Redesigning an antibody against ChaB

The starting design is an antibody Fv modelled against a largely helical face of its target, the cation transport regulator ChaB.

Target sequence: MPYKSRSALPEAVKSHLPKHAQDIYLAAFNHAWEEYKNPEDRRGDESREEVAHKVAWAAVKQKYQKSGDDWVEK

Starting design: VH: QVQLVQSGAEVKKPGSSVKVSCKASGGSDGIYRDSWVRQAPGQGLEWMGRILPIISKANYAQKFQGRVTITADKSTSTAYMELSSLRSEDTAVYYCARALYDFTGPSYYYYAYVWGQGTAVTVSS VL: DIQMTQSPSSLSASVGDRVTITCRASQSIDDDLSWYQQKPGKAPKLLIYAASNLHSGVPSRFSGSGSGTDFTLTITSLQPEDFATYYCQQRYSSPHTFGQGTKVEIK

Predicted starting complex, target first:
Amino acid sequence: MPYKSRSALPEAVKSHLPKHAQDIYLAAFNHAWEEYKNPEDRRGDESREEVAHKVAWAAVKQKYQKSGDDWVEK
Amino acid sequence: QVQLVQSGAEVKKPGSSVKVSCKASGGSDGIYRDSWVRQAPGQGLEWMGRILPIISKANYAQKFQGRVTITADKSTSTAYMELSSLRSEDTAVYYCARALYDFTGPSYYYYAYVWGQGTAVTVSS
Amino acid sequence: DIQMTQSPSSLSASVGDRVTITCRASQSIDDDLSWYQQKPGKAPKLLIYAASNLHSGVPSRFSGSGSGTDFTLTITSLQPEDFATYYCQQRYSSPHTFGQGTKVEIK
């Protein structure tokens, strides 16, 4: 399901990412959610949600890295 | 902005394989997909498959099942398409195309879609 | 596989004319439809994505409309550089099939 705002994001995302990283996550997730809506584009065992979450985290990791329990800009 | 440069034309014998490269330059950071499309002489466009390199996910048209492999080397920003067991009907121009989305910039959305110049592959005995 | 049928297969028009090309999908593809322009010996170029969104750098005389199964590309004032073949493509479901093309000739 697409997310309407940062407040709707999963708690693991909201509690561990700074606001800009959450915005990246939100945009990337919602885009991938629509792009991979059809099962034919997801061949294999991955669900629509799994693909969208993978893309969202990959997008965040382009600019942010984990430092202890926090995420910081690279 | 993003430019895609493909490897040069190839002449192949039936039963052999061809591997076409597609190198990107001038691109921004972002999430991208590389698609491969071919065009036989005098014919329309035919989608072959695509790859999403950031999660190493590729999918292919069923017609090419078992004969096509699409890969990517993120360190060189290069995509590859390999087609094996070549036949005369595989004679075509092979294109790569990149859809680019940049979620890390000030606007959080950016869309660019660019094509490579094409690689002519001729399969003849 | 989703079949994409373009109409007409070719047309002739004069500079300044309004040109309409249609594309029909064999099943609903929502708005996941792109339009491309291809000139002889050149790679295709994206004109319209998601049925109605103009790609960056494309002249405003190009527009797209439709959803579901019926889609239209319109050129409101045909220019000499618009002589080309036009393709639609559905991106709803793999394989992301193309229409057979529409050749636009300038009189």

Every structure and ranking here comes from computer prediction, with nothing measured in the lab. Numbering runs sequentially along each chain. Antibody residues carry a VH or VL label, and unlabelled residues belong to ChaB.

VH lays hydrophobic side chains on the helices: VH I31 on A59, VH L52 on Y36, VH I54 on A58, and VH F103 on A27, A28 and H31. Other contacts are polar. VH R33 and VH R50 form salt bridges with E35, VL D30 and VL D32 pair with K37, and VL S94 and VL H96 hydrogen-bond to D41 in a target loop.

1. Q: What does VH L52R/F103N do? A: It ranks far lower than the starting design, our first baseline. VH L52 and VH F103 cover Y36 and the patch around A28, whereas the variant has no reliable pose. Putting charged and polar groups there probably costs hydrophobic packing.

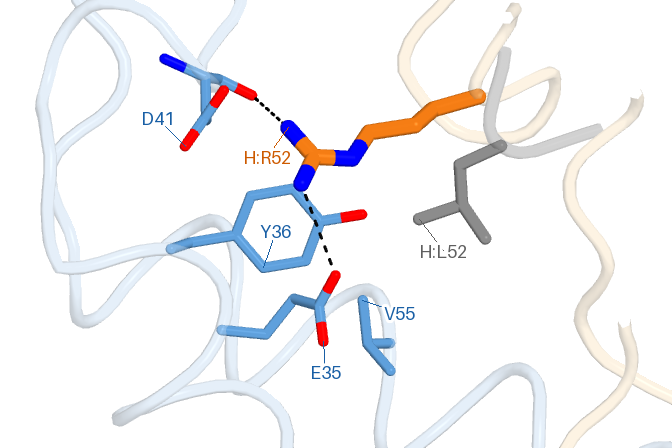
VH L52R near target E35, Y36, D41 and V55, with the old side chain gray, the new one orange and target residues blue. Each close-up shows one of several predicted models, with close polar atoms joined by dashes; only those that persist from model to model count as bonds in the text.

2. Q: How does VH Y108D with VL D32G fare? A: This variant ranks far lower. VH Y108 only grazes A27, while VL D32 has a salt bridge to K37 that glycine cannot make. That loss is a plausible cause, though the new complex is too uncertain to inspect.

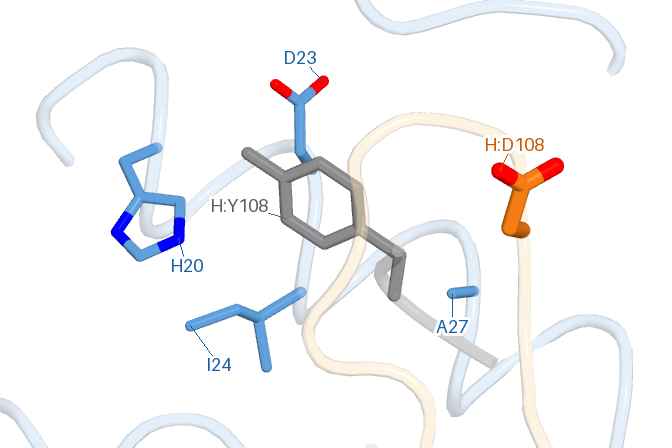
VH Y108D, laid onto the earlier design's pose, near target H20, D23, I24 and A27.

3. Q: What about VH R50N with VL S94Y? A: The pair lands far lower. VH R50 bridges E35 and D41, and VL S94 rests on E40 while hydrogen-bonding to D41. No dependable pose emerges, but removing a positive charge and adding bulk may both suit this acidic patch poorly.

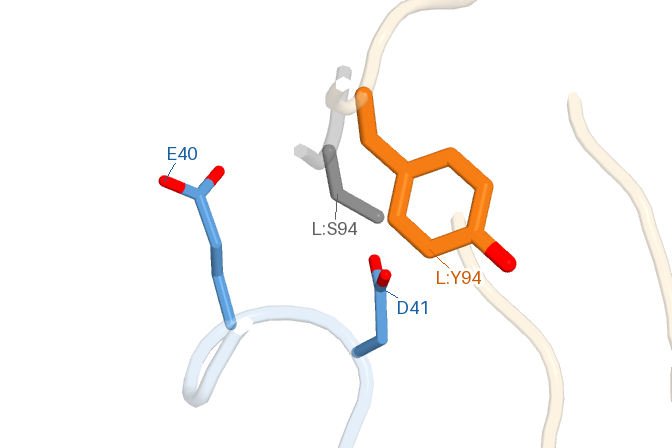
VL S94Y beside target E40 and D41.

4. Q: Where does VL S93G/S94W rank? A: Lower than the baseline. The two serines sit against N38, E40 and D41, and tryptophan lacks the small hydroxyl that reaches D41. That may explain the drop, although the variant cannot be placed with confidence.

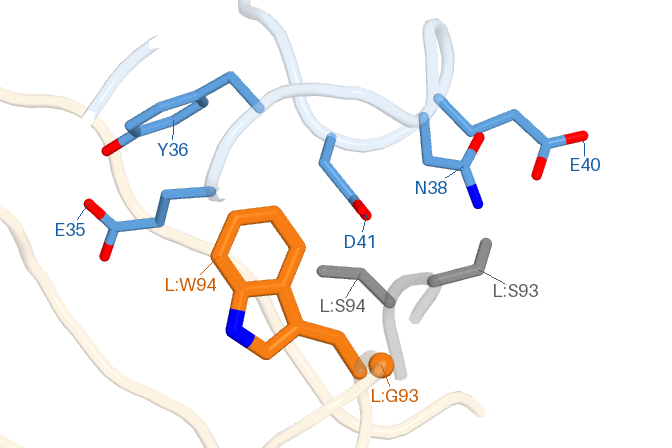
VL S93G/S94W near target N38, E40 and D41.

5. Q: What follows from VH Y109Q/Y110R? A: It ranks higher and becomes the baseline. VH Q109 gives up the tyrosine's contact with A27, and VH position 110 has no steady partner before or after. Elsewhere, VH I55 gains V55 and VH K57 bonds to the R42 backbone, while VH G30 and VH T104 lose contacts. These shifts do not clearly explain the gain.

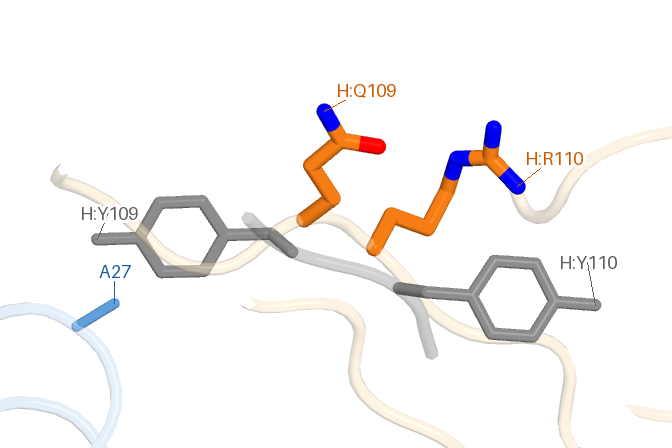
VH Y109Q/Y110R with target A27.

6. Q: How does VH K57Y/D102P compare? A: It ranks higher, and both changes carry forward. VH K57 touches Y36 and R42 and forms a salt bridge with E46. Tyrosine lies against all three plus R43, hydrogen-bonding to E46 and the R43 backbone. A ring tipped with a hydroxyl seems well suited to this mixed surface. VH P102, newly brushing H31, may also contribute by stiffening its loop.

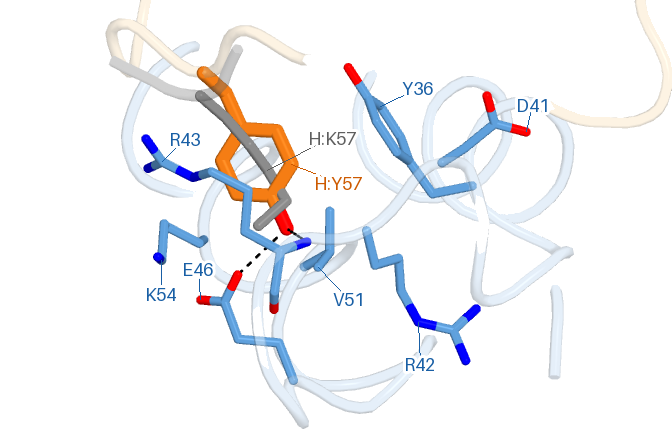
VH K57Y among target Y36, R42, R43 and E46.

7. Q: What happens with VH A58V and VL D32N? A: The variant ranks far lower. VH position 58 skims R43 either way, but VL N32 reduces the salt bridge with K37 to a faint touch. That charge pair appears to be worth more than relieving the aspartate's closeness to the negative E34.

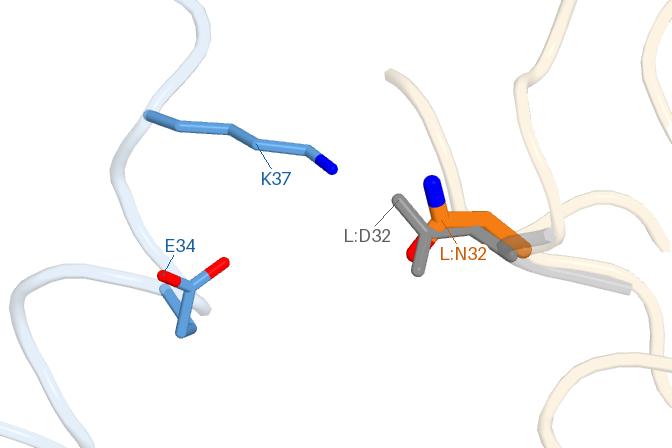
VL D32N near target E34 and K37.

8. Q: And VH I55P with VL Y92L? A: Far lower than the baseline. Proline trades the isoleucine's packing on K54 and V55 for a backbone hydrogen bond to R43, and VH Y57 loses its own bond to R43. VL L92 keeps K37 but no longer packs against N38. Proline may distort CDR-H2, though either change could be responsible.

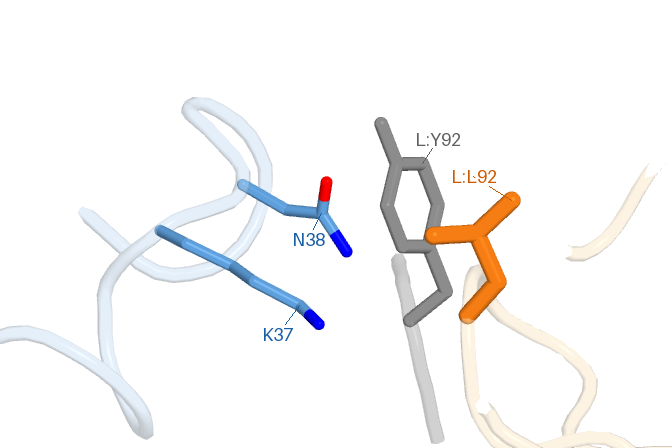
VL Y92L beside target K37 and N38.

9. Q: What comes of VH I54S with VL S94V? A: It ranks far lower. VH I54 covers A58, A59 and Q62, whereas serine scarcely reaches A58. VL V94 keeps a backbone hydrogen bond to D41 but loses the side-chain one, along with the E40 contact. Both the lost packing and the missing hydroxyl probably matter.

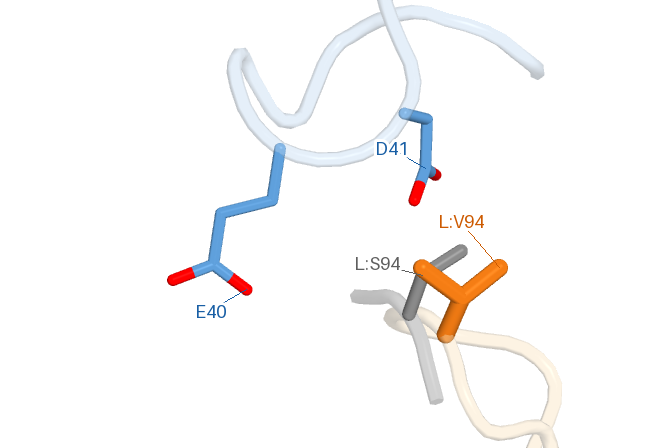
VL S94V beside target E40 and D41.

10. Q: How does VH F103M/Y108H do? A: It ranks about level, so the baseline stays. VH F103 sits on I24 and A59, while methionine makes several glancing contacts. VH H108 drops the tyrosine's hydrogen bond to N30, and VH I31 picks up A59. These CDR-H3 positions seem to allow some variation.

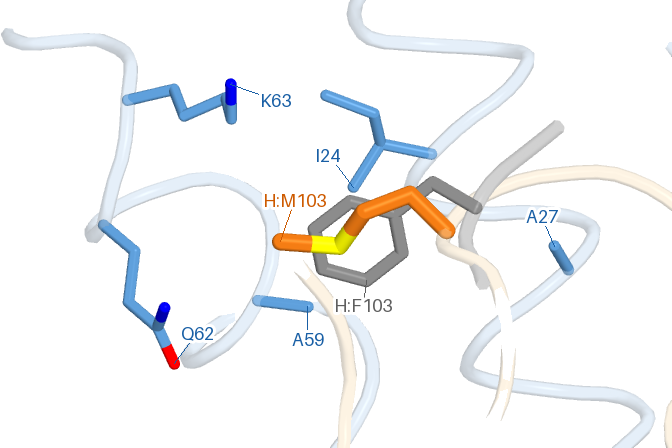
VH F103M among target I24, A27, A59, Q62 and K63.

11. Q: What is the effect of VH I31A with VL S93N? A: The design ranks far lower. Alanine loses the isoleucine's contact with A28, while VL N93 turns a light touch on N38 into packing and a hydrogen bond. The missing hydrophobic contact is the likelier cause, but the two are not tested separately.

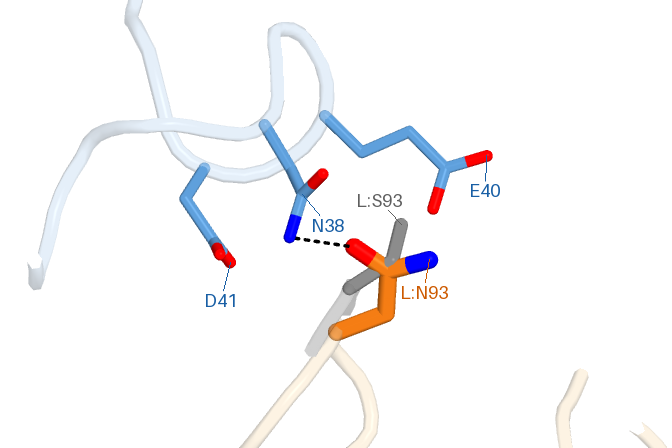
VL S93N near target N38, E40 and D41.

12. Q: Where does VH R33Q/I54L land? A: Higher, making it the new baseline. VH Q33 gives up the salt bridge to E35 but still lies against it, and adds hydrogen bonds to H31 and Y36. VH L54 covers A58, A59 and Q62 just as isoleucine does. Since E35 has other positive partners, including VH R50, a neutral hydrogen-bonding group may be more useful here than another charge.

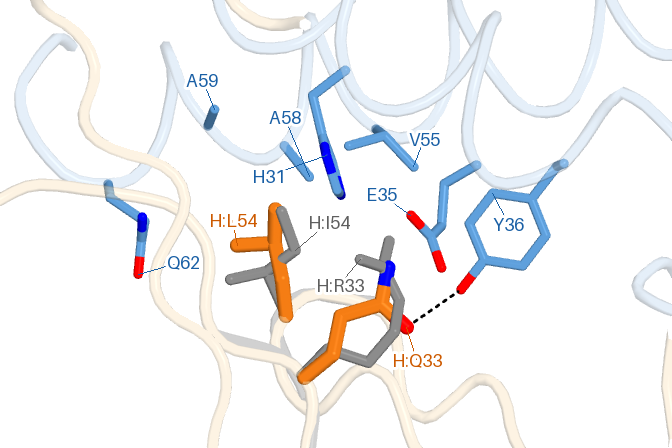
VH R33Q/I54L with target H31, E35, Y36, A58, A59 and Q62.

13. Q: What does VL D30G/Y92L do? A: The ranking is essentially unchanged, and the baseline stands. Glycine removes one salt bridge to K37, leucine loosens the contacts with K37 and N38, and VH S56 gains a backbone bond to R43. Tolerance of VL Y92L here points toward VH I55P as the problem in variant 8, though the backgrounds differ.

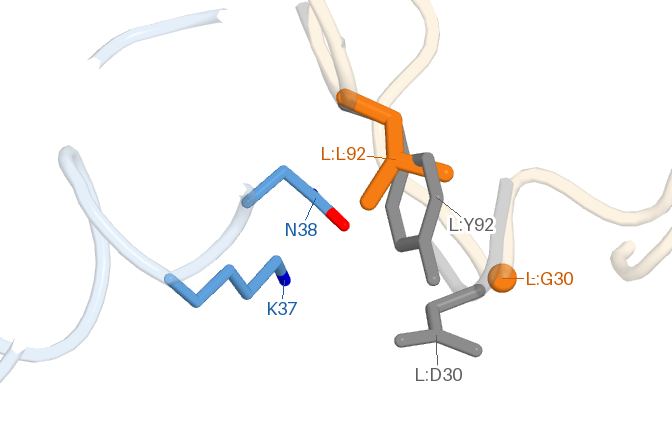
VL D30G/Y92L beside target K37 and N38.

14. Q: How does VH L52Y/L54Y fare? A: It ranks lower. VH Y52 keeps V55 but exchanges Y36 for A58, while VH Y54 leaves A59 and reaches K61, bonding to its backbone. The larger rings may fit this helical surface less well than the leucines, despite the added hydrogen bond.

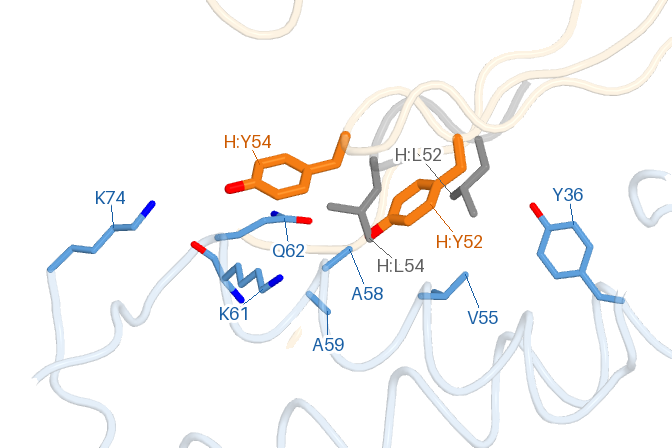
VH L52Y/L54Y near target Y36, V55, A58, A59, K61 and Q62.

15. Q: What about VH Y57I/Y108D? A: This pair comes in lower. VH I57 retains Y36, R42 and R43 but loses E46 and both of the tyrosine's hydrogen bonds, a likely cost. VH position 108 has no stable contact either way, although its new charge could also matter.

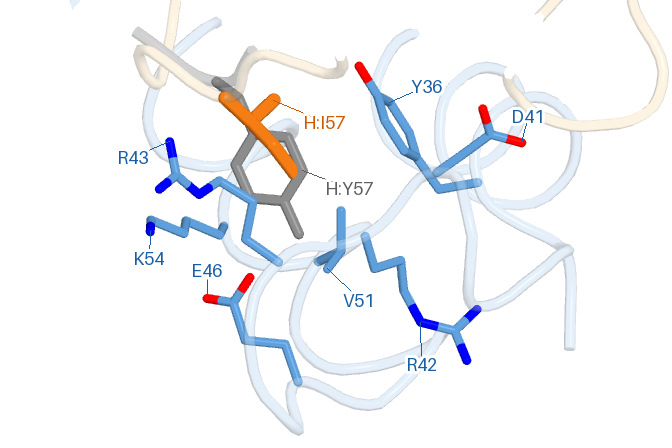
VH Y57I among target Y36, R42, R43 and E46.

The best design overall is variant 12, carrying VH R33Q/I54L/K57Y/D102P/Y109Q/Y110R with VL unchanged. It ranks far higher than the start, and its interface is predicted with confidence.

Final design: VH: QVQLVQSGAEVKKPGSSVKVSCKASGGSDGIYQDSWVRQAPGQGLEWMGRILPLISYANYAQKFQGRVTITADKSTSTAYMELSSLRSEDTAVYYCARALYPFTGPSYQRYAYVWGQGTAVTVSS VL: DIQMTQSPSSLSASVGDRVTITCRASQSIDDDLSWYQQKPGKAPKLLIYAASNLHSGVPSRFSGSGSGTDFTLTITSLQPEDFATYYCQQRYSSPHTFGQGTKVEIK

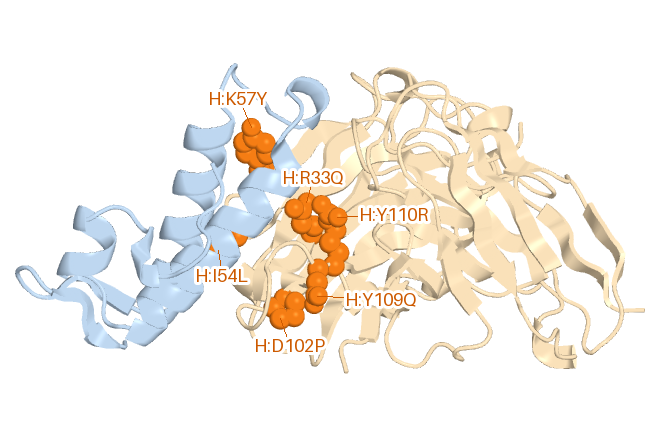
The whole final complex, with ChaB pale blue, the antibody pale orange and side chains that differ from the start as orange spheres.

So what does ChaB want from a binder? Because the changes all come in pairs, preferences at single positions are inferences. On the helices, the predictions favor medium-sized hydrophobic side chains: VH I31 on A28, VH L52 on Y36 and V55, leucine or isoleucine at VH 54 over A58 and A59, and VH I55 on K54. Phenylalanine or methionine appears acceptable at VH 103.

On the polar patch, they favor matched charges and hydrogen bonds. In the final model, VH R50, VH R110 and VL R91 pair with E35, while neutral VH Q33 bonds to H31 and Y36. VH Y57 spans Y36 and the loop at R42, R43 and E46. VL D32 pairs with K37, and the small VL S94 joins VL H96 and VH R50 around D41.

The predictions disfavor neutralizing VH R50 or VL D32, enlarging VL S94, and swapping the hydrophobic contacts for tiny, polar or oversized side chains or proline. VL D30 and VL Y92 look more forgiving.